Interviewer: Which surface of the target does the binder cover?

Designer: It covers a loop and the adjoining helix of a glutaredoxin from Alphaproteobacteria. All structures and binding outcomes here are computed, not measured.

Interviewer: The target sequence is: MPEIEIYTQRGCPFCVRAVALLESKKVPFKEINAPRGTQEREDAIRRSGGSTTVPQVFVGDRCLGGCDDLMSLERQGKLDAALGLGEN

The starting design, a 91-residue minibinder, is: NKKYKYLDIYIYDYDTDEEYKFYLDTDSKNWKKKYKKIIKKYKKIKNVMIVLFVRDENGIYADPLFVGKDGKIYIEYDEDFDFSEYIKLLQ

This is the structural model for those sequences.
Amino acid sequence: MPEIEIYTQRGCPFCVRAVALLESKKVPFKEINAPRGTQEREDAIRRSGGSTTVPQVFVGDRCLGGCDDLMSLERQGKLDAALGLGEN
Amino acid sequence: NKKYKYLDIYIYDYDTDEEYKFYLDTDSKNWKKKYKKIIKKYKKIKNVMIVLFVRDENGIYADPLFVGKDGKIYIEYDEDFDFSEYIKLLQ
Repeated sequence: MPEIEIYTQRGCPFCVRAVALLESKKVPFKEINAPRGTQEREDAIRRSGGSTTVPQVFVGDRCLGGCDDLMSLERQGKLDAALGLGEN
Repeated sequence: NKKYKYLDIYIYDYDTDEEYKFYLDTDSKNWKKKYKKIIKKYKKIKNVMIVLFVRDENGIYADPLFVGKDGKIYIEYDEDFDFSEYIKLLQ
């Protein structure tokens, strides 16, 4: 089962929204504090293919994107599958 | 249609890096009074962000609503939710 990770920072309303969506799915995930100027932010930029903002959500090495991308997947009914929730 | 069950208030002080979070049950008798007291108190912070999240019974947040220093709500439109009652609380 690939690990779900979300990079965030304090004072980030879109991070709060994305975390709340993940919490609503009742899946384990790791929240990584990634303020500007930290190694964690540089890791998020590299892993996302150049996105400089938070949040950024990963399932293993696969980038799901930021808050808008998660909400789009949820609206389309595709987020559960992207998070691996339909697998038994 | 969705039922507005909860109003969450997220407050961030840019000068102190402090966060304040409040969770209001909109079925409770005094939630509007509590909302007004919180906004009145925290809008006095010099460099503050005040954000509202509206949740339904599933806990899914609508688009965030930003409260400015003037007390006005700045939103992107969300067709699934009627925010008019929350906007009125800033009058």

How do they meet?

Designer: The binder's strands lie against target R10, G11, P13 and V16, while a binder loop reaches target F14, R17 and A20. Each step makes replacements in the best binder so far, the reference, and is compared with it.

Interviewer: What comes of A62S in that loop, with I87L in the second helix?

Designer: The pair scores above the start and becomes the reference. Serine keeps alanine's backbone hydrogen bond to target R17, and position 87 makes no lasting target contact. Binder Y61 gains packing and a backbone hydrogen bond with R17, and binder M49 reaches target G11, though binder D63 stops packing against R17. Neither replacement can be credited alone.

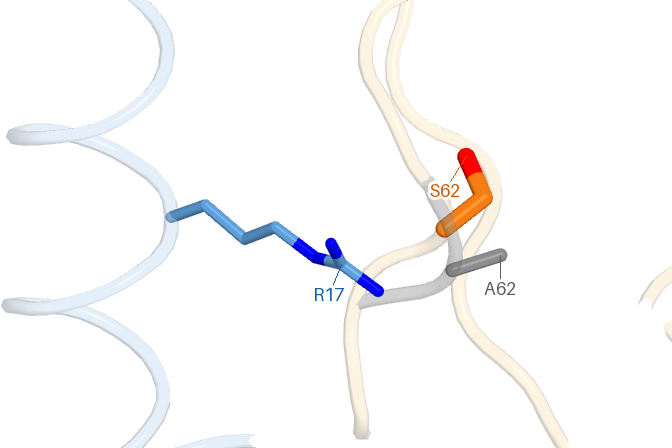
A62S is shown beside target R17, with the old side chain gray, the new one orange and target residues blue. The close-ups each come from a single predicted structure, whose polar contacts are dashed; the text follows the consensus of the predictions, so the two can differ.

Interviewer: What about Y10F and E19S, on the first and second strands?

Designer: Predicted binding is much weaker. Binder Y10 hydrogen-bonds to the backbone of target G11 and rests against G11 and V16, while binder E19 forms a salt bridge with target R10. The variant cannot be placed reliably. Removing both the hydroxyl and the charge plausibly loosens the hold on this target loop.

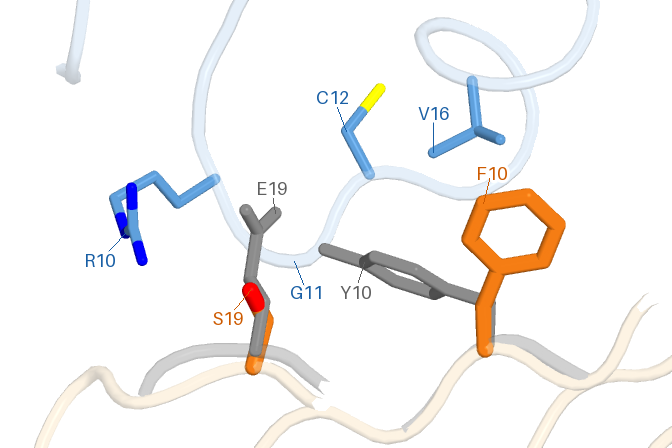
Y10F and E19S are overlaid on the reference pose, with target R10, G11, C12 and V16.

Interviewer: And E19D with M49L, on the second and third strands?

Designer: That variant scores below the reference. The shorter aspartate keeps the salt bridge to target R10 but no longer packs against it, and leucine still touches target G11 and P13. The binder shifts, and its Y10, F53 and Y61 each lose some packing. Side-chain reach may matter at either replaced position.

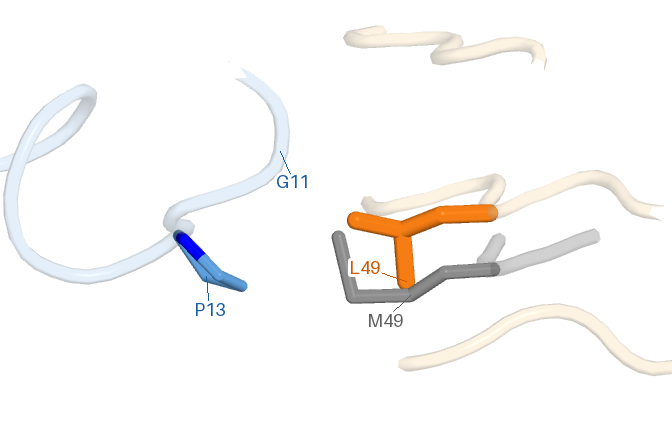
M49L appears with target G11 and P13.

Interviewer: How does Y12H fare on the first strand?

Designer: It is strongly disfavored by the calculation. Tyrosine lies against target R10 and G11, whereas histidine leaves the binding arrangement uncertain. The smaller, more polar ring probably covers that patch less well.

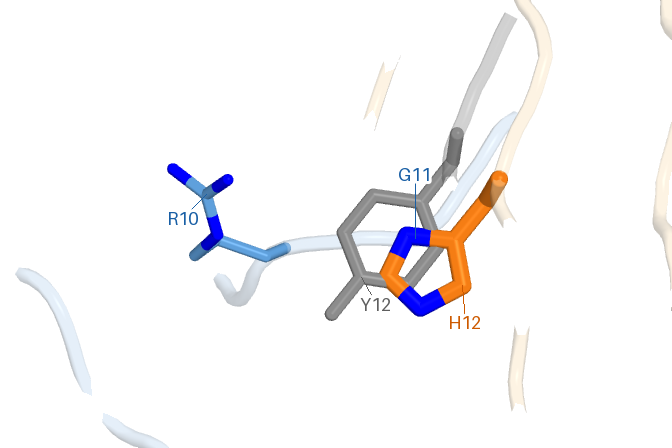
Y12H is drawn beside target R10 and G11.

Interviewer: What happens with L7V in the first strand and P64A in the loop?

Designer: The design is predicted to bind more weakly. Binder L7 has no persistent target contact, while P64 sits against target P13 and F14. Losing the proline ring could matter, but the variant has no dependable modelled complex, and L7V might affect the binder's own fold.

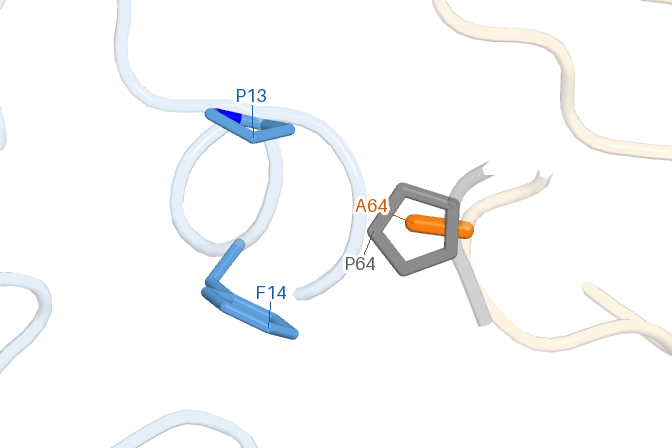
P64A is shown with target P13 and F14.

Interviewer: What does F53M do on the third strand?

Designer: It is predicted to be deleterious. Phenylalanine spans target P13, V16 and R17, and with methionine the binder finds no convincing placement. Both are hydrophobic, so shape or methionine's flexibility may be the difficulty.

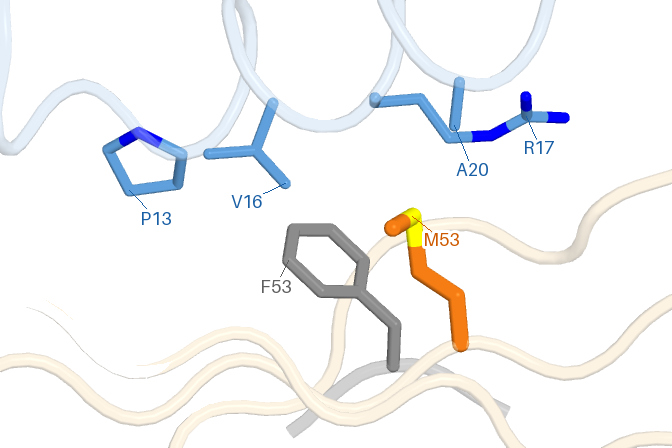
F53M appears among target P13, V16, R17 and A20.

Interviewer: And Y61P in the loop?

Designer: Predicted binding is much stronger, and this becomes the reference. Proline keeps tyrosine's packing against target R17 and A20 and adds target L21, which binder I60 now touches too. The compact, rigid ring may seat the loop better against the helix. That apparently outweighs losing this position's backbone hydrogen bond to R17, binder D17's salt bridge to target R10, and binder P64's contact with target P13.

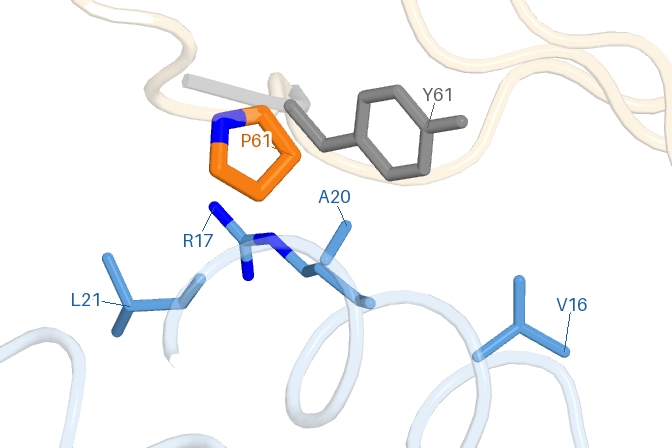
Y61P is drawn with target V16, R17, A20 and L21.

Interviewer: What about the loop replacements Y14E and S62A?

Designer: Together they are predicted to be neutral, so the reference stays. Position 14 has no stable target contact either way, and alanine preserves the backbone hydrogen bond to target R17. Binder P61 gains a backbone bond to R17 and binder P64 touches target P13, without evident benefit.

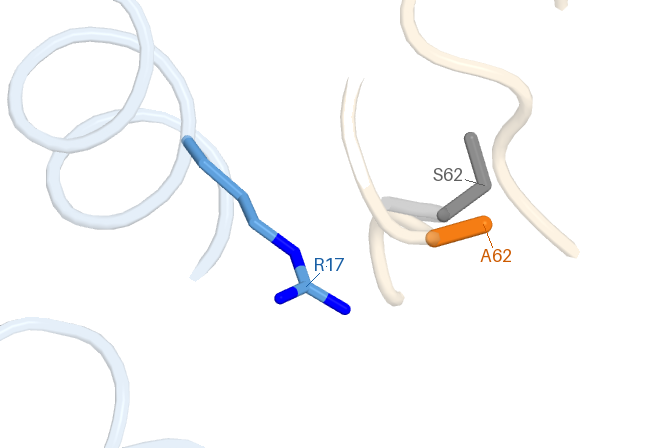
S62A is shown beside target R17.

Interviewer: How does M49E do on the third strand?

Designer: It scores below the reference. Methionine lies against target G11 and P13, which glutamate only grazes. That patch offers no positive charge to pair with a carboxylate, so it probably suits a nonpolar side chain.

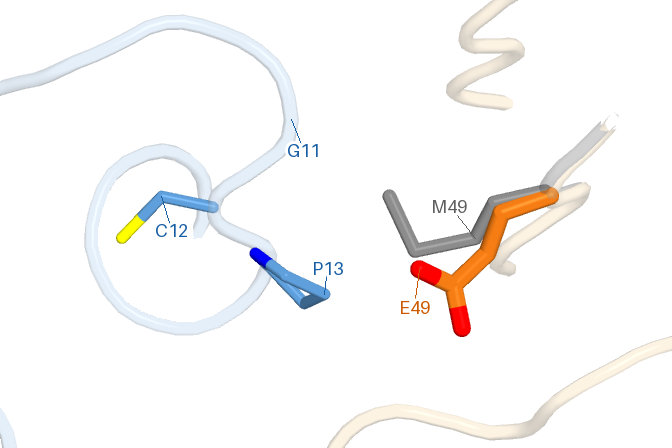
M49E appears with target G11, C12 and P13.

Interviewer: What follows from E19W on the second strand, with N58S in the loop?

Designer: The pair is predicted to be highly deleterious. In the reference, binder E19 rests against target R10, and N58 only skims target S24. The variant's placement is unresolved. A bulky indole may fit poorly beside R10, though this step does not isolate it.

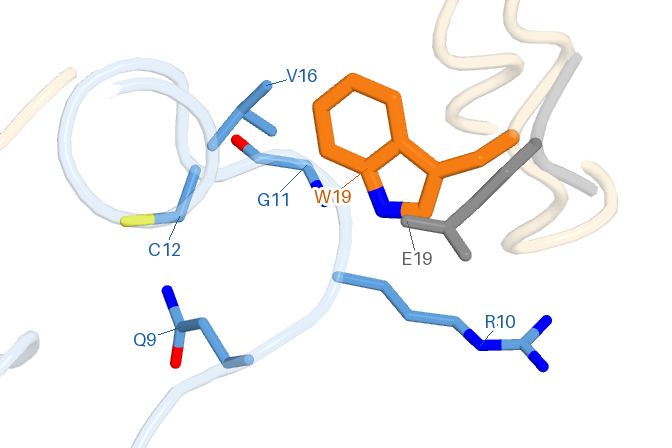
E19W is overlaid on the reference pose, with target Q9, R10, G11, C12 and V16.

Interviewer: And Y12L together with P61H?

Designer: Predicted binding is far weaker. Binder Y12 covers target R10 and G11, and binder P61 covers target R17, A20 and L21, so both the loop and helix patches are affected. With no trustworthy complex for the variant, the loss cannot be divided between them.

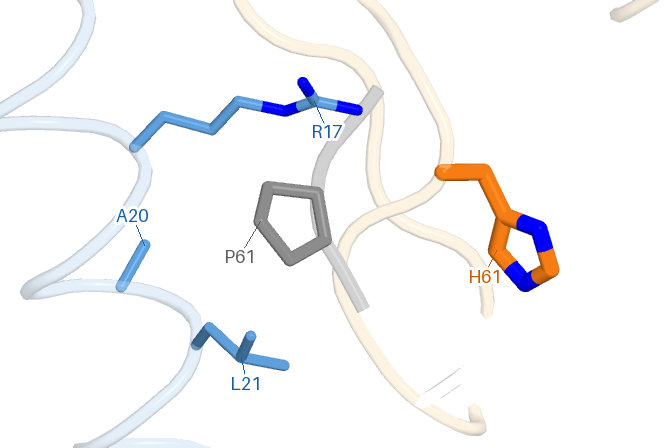
P61H is superimposed on the reference pose, with target R17, A20 and L21.

Interviewer: What about S62A with another loop replacement, E79Y?

Designer: Predicted binding is essentially unchanged, and neither is kept. Position 79 makes no sustained target contact. The hydrogen bond from position 62 to target R17 survives, as it uses the backbone, and binder P61 adds one of its own.

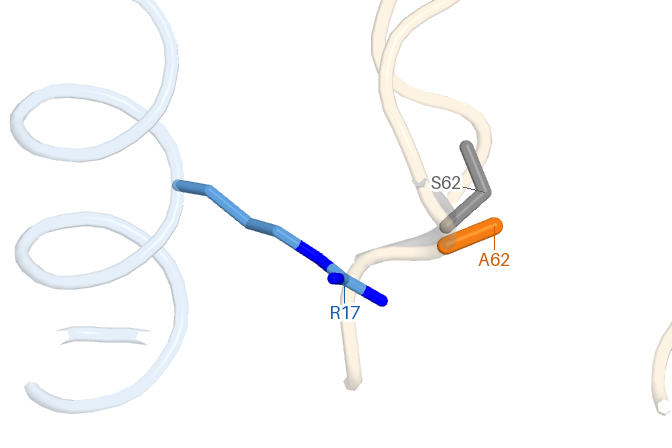
S62A is drawn next to target R17.

Interviewer: How do D17S and M49N fare, on the binder's second and third strands?

Designer: They score far below the reference. Serine retains aspartate's backbone hydrogen bond to target R10, but asparagine loses target G11 and scarcely reaches P13. As with M49E, a polar residue seems ill suited there, although removing the negative charge near R10 may also contribute.

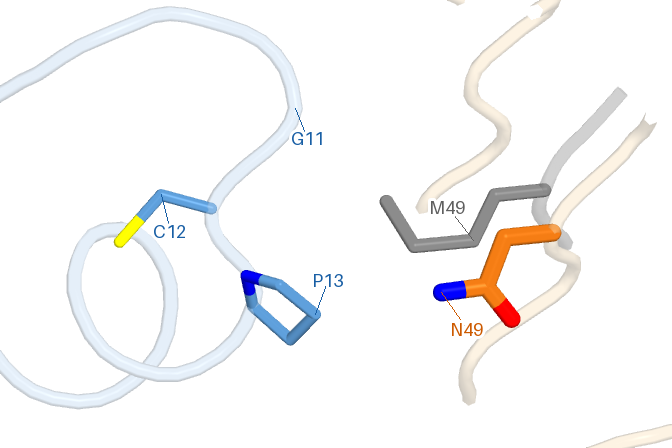
M49N is shown with target G11, C12 and P13.

Interviewer: What of F53D on the strand and I60L in the loop?

Designer: The calculation strongly disfavors them. Aspartate trades packing against target P13, V16 and R17 for a salt bridge to R17. Leucine keeps target E74 but loses L21, and binder Y10, P64 and F66 lose packing too. Although binder D17 regains its bridge to target R10, charge pairs seem unable to replace the lost nonpolar contact.

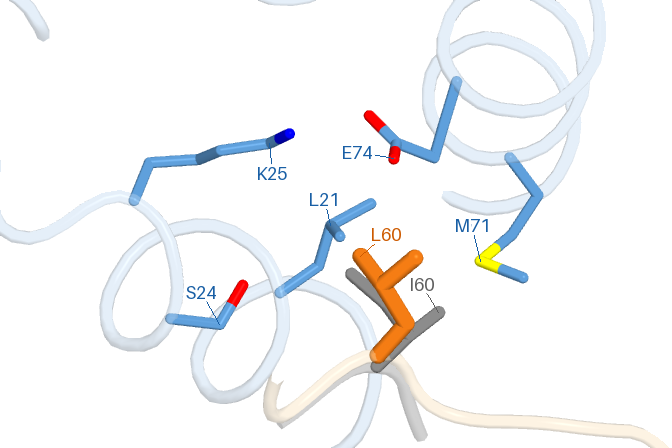
I60L appears among target L21, S24, K25, M71 and E74.

Interviewer: And S62A combined with G68D, on the fourth strand?

Designer: The variant scores level with the reference and is not carried forward. Position 68 forms no regular target contact, while binder A62 and P61 both bond to target R17 through the backbone. Serine and alanine appear interchangeable at 62 in this setting.

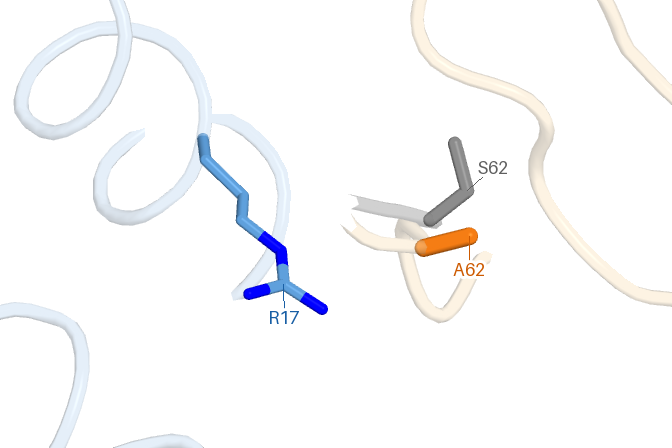
S62A appears alongside target R17.

Interviewer: What happens with F53W and the loop replacement G59K?

Designer: The design is predicted to bind much more weakly. Tryptophan holds target V16 and R17 but loses P13, and lysine, like glycine, only brushes the target. Binder Y10 gains target P13, but binder F66 loses it, and binder P61 loses target A20. Either the larger ring or the loss of glycine's flexibility could disturb the fit.

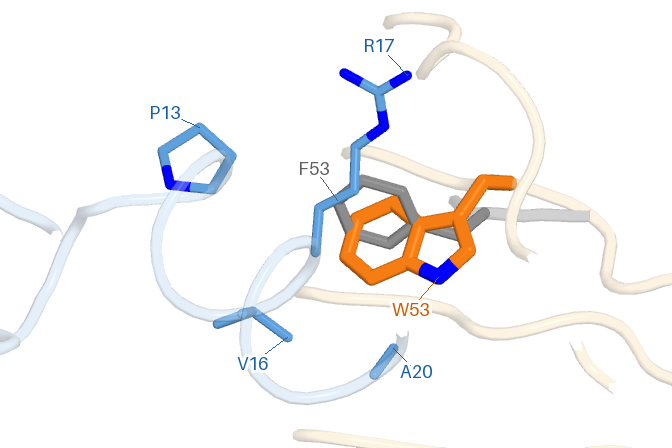
F53W is drawn with target P13, V16, R17 and A20.

Interviewer: What does I60Q do in the loop?

Designer: It scores far below the reference. Isoleucine nestles against target L21 and E74, whereas glutamine offers only a hydrogen bond to E74. Binder R55 also gains a salt bridge to target E23. These polar contacts compete with water and probably repay little of the lost packing.

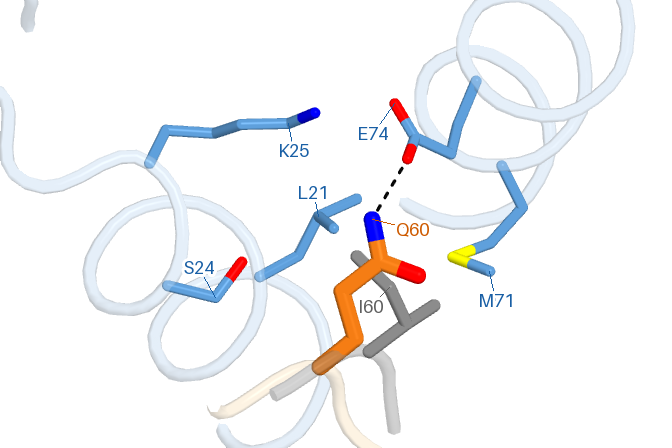
I60Q is shown among target L21, S24, K25, M71 and E74.

Interviewer: And F53L with the loop replacement D63P?

Designer: This variant is predicted to bind more tightly and becomes the reference. Leucine keeps target V16 and R17 while releasing P13, and proline still packs against R17 but gives up aspartate's salt bridge. Binder P64 picks up P13, binder P61 gains a backbone hydrogen bond to R17, and binder D17 forms a salt bridge to target R10. Proline may stiffen the loop usefully, but the two effects cannot be separated.

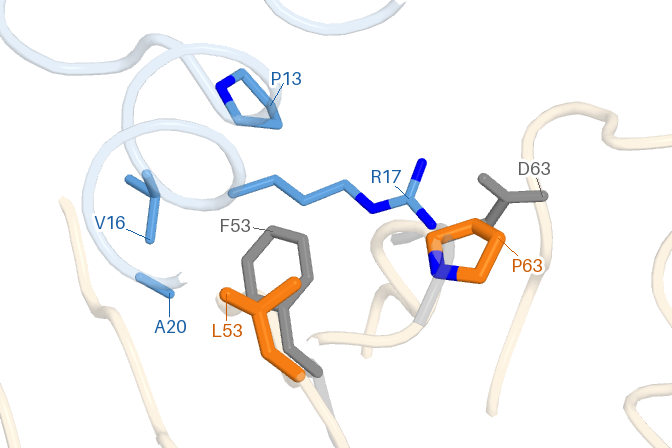
F53L and D63P appear with target P13, V16, R17 and A20.

Interviewer: What about D17V on the second strand, with P63L in the loop?

Designer: Predicted binding is much weaker. Binder D17 holds target R10 by a backbone hydrogen bond and a salt bridge, whereas valine hardly meets it. Leucine maintains proline's contact with target R17. Losing the hold on R10 is a likely cause, though a looser loop could add to it.

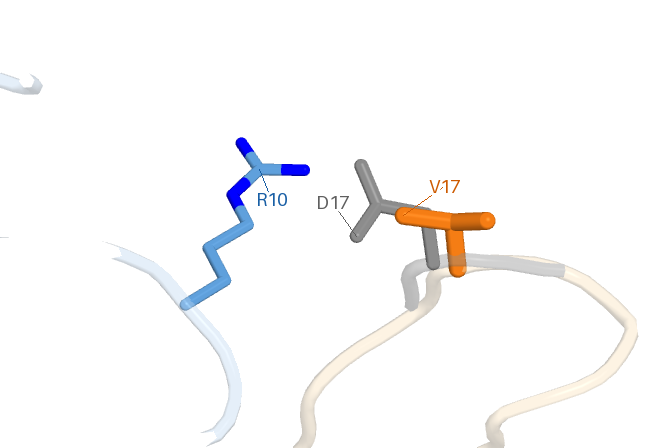
D17V is drawn beside target R10.

Interviewer: Which design comes out best overall?

Designer: The one carrying F53L, Y61P, A62S, D63P and I87L. It scores far above the start, and its interface is predicted with confidence.

Its sequence is: NKKYKYLDIYIYDYDTDEEYKFYLDTDSKNWKKKYKKIIKKYKKIKNVMIVLLVRDENGIPSPPLFVGKDGKIYIEYDEDFDFSEYLKLLQ

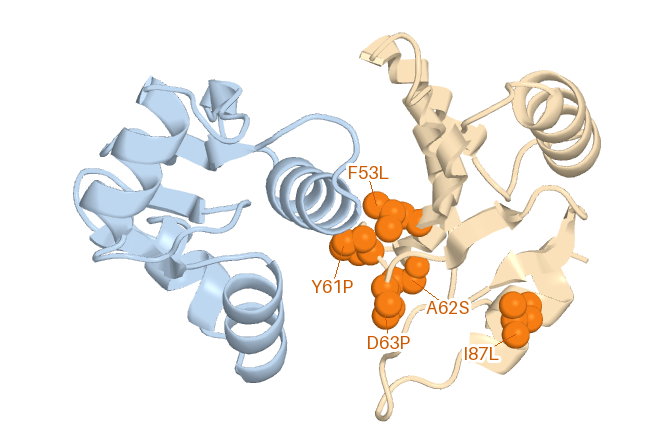
The whole final complex shows the target in pale blue and the binder in pale orange, with side chains that differ from the start as orange spheres.

Interviewer: So what does this target want from a binder?

Designer: Around target R10 and G11, the predictions favor tyrosines at binder positions 10 and 12 and acidic residues at 17 and 19. Over target P13 and its neighbors, they favor nonpolar cover from binder M49, V51, P64 and F66.

Along the helix, they favor isoleucine at binder position 60 and proline at 61, both against target L21. Target R17 is held by packing and backbone hydrogen bonds, with either serine or alanine at binder position 62. Position 53 needs a well-fitting hydrophobic side chain: phenylalanine serves, and leucine paired with proline at 63 scores higher.

The calculations disfavor histidine at 12, glutamate at 49, methionine at 53 and glutamine at 60, and less directly, through paired replacements, aspartate or tryptophan at 53. More broadly, they argue against giving up close nonpolar packing for a new hydrogen bond or salt bridge.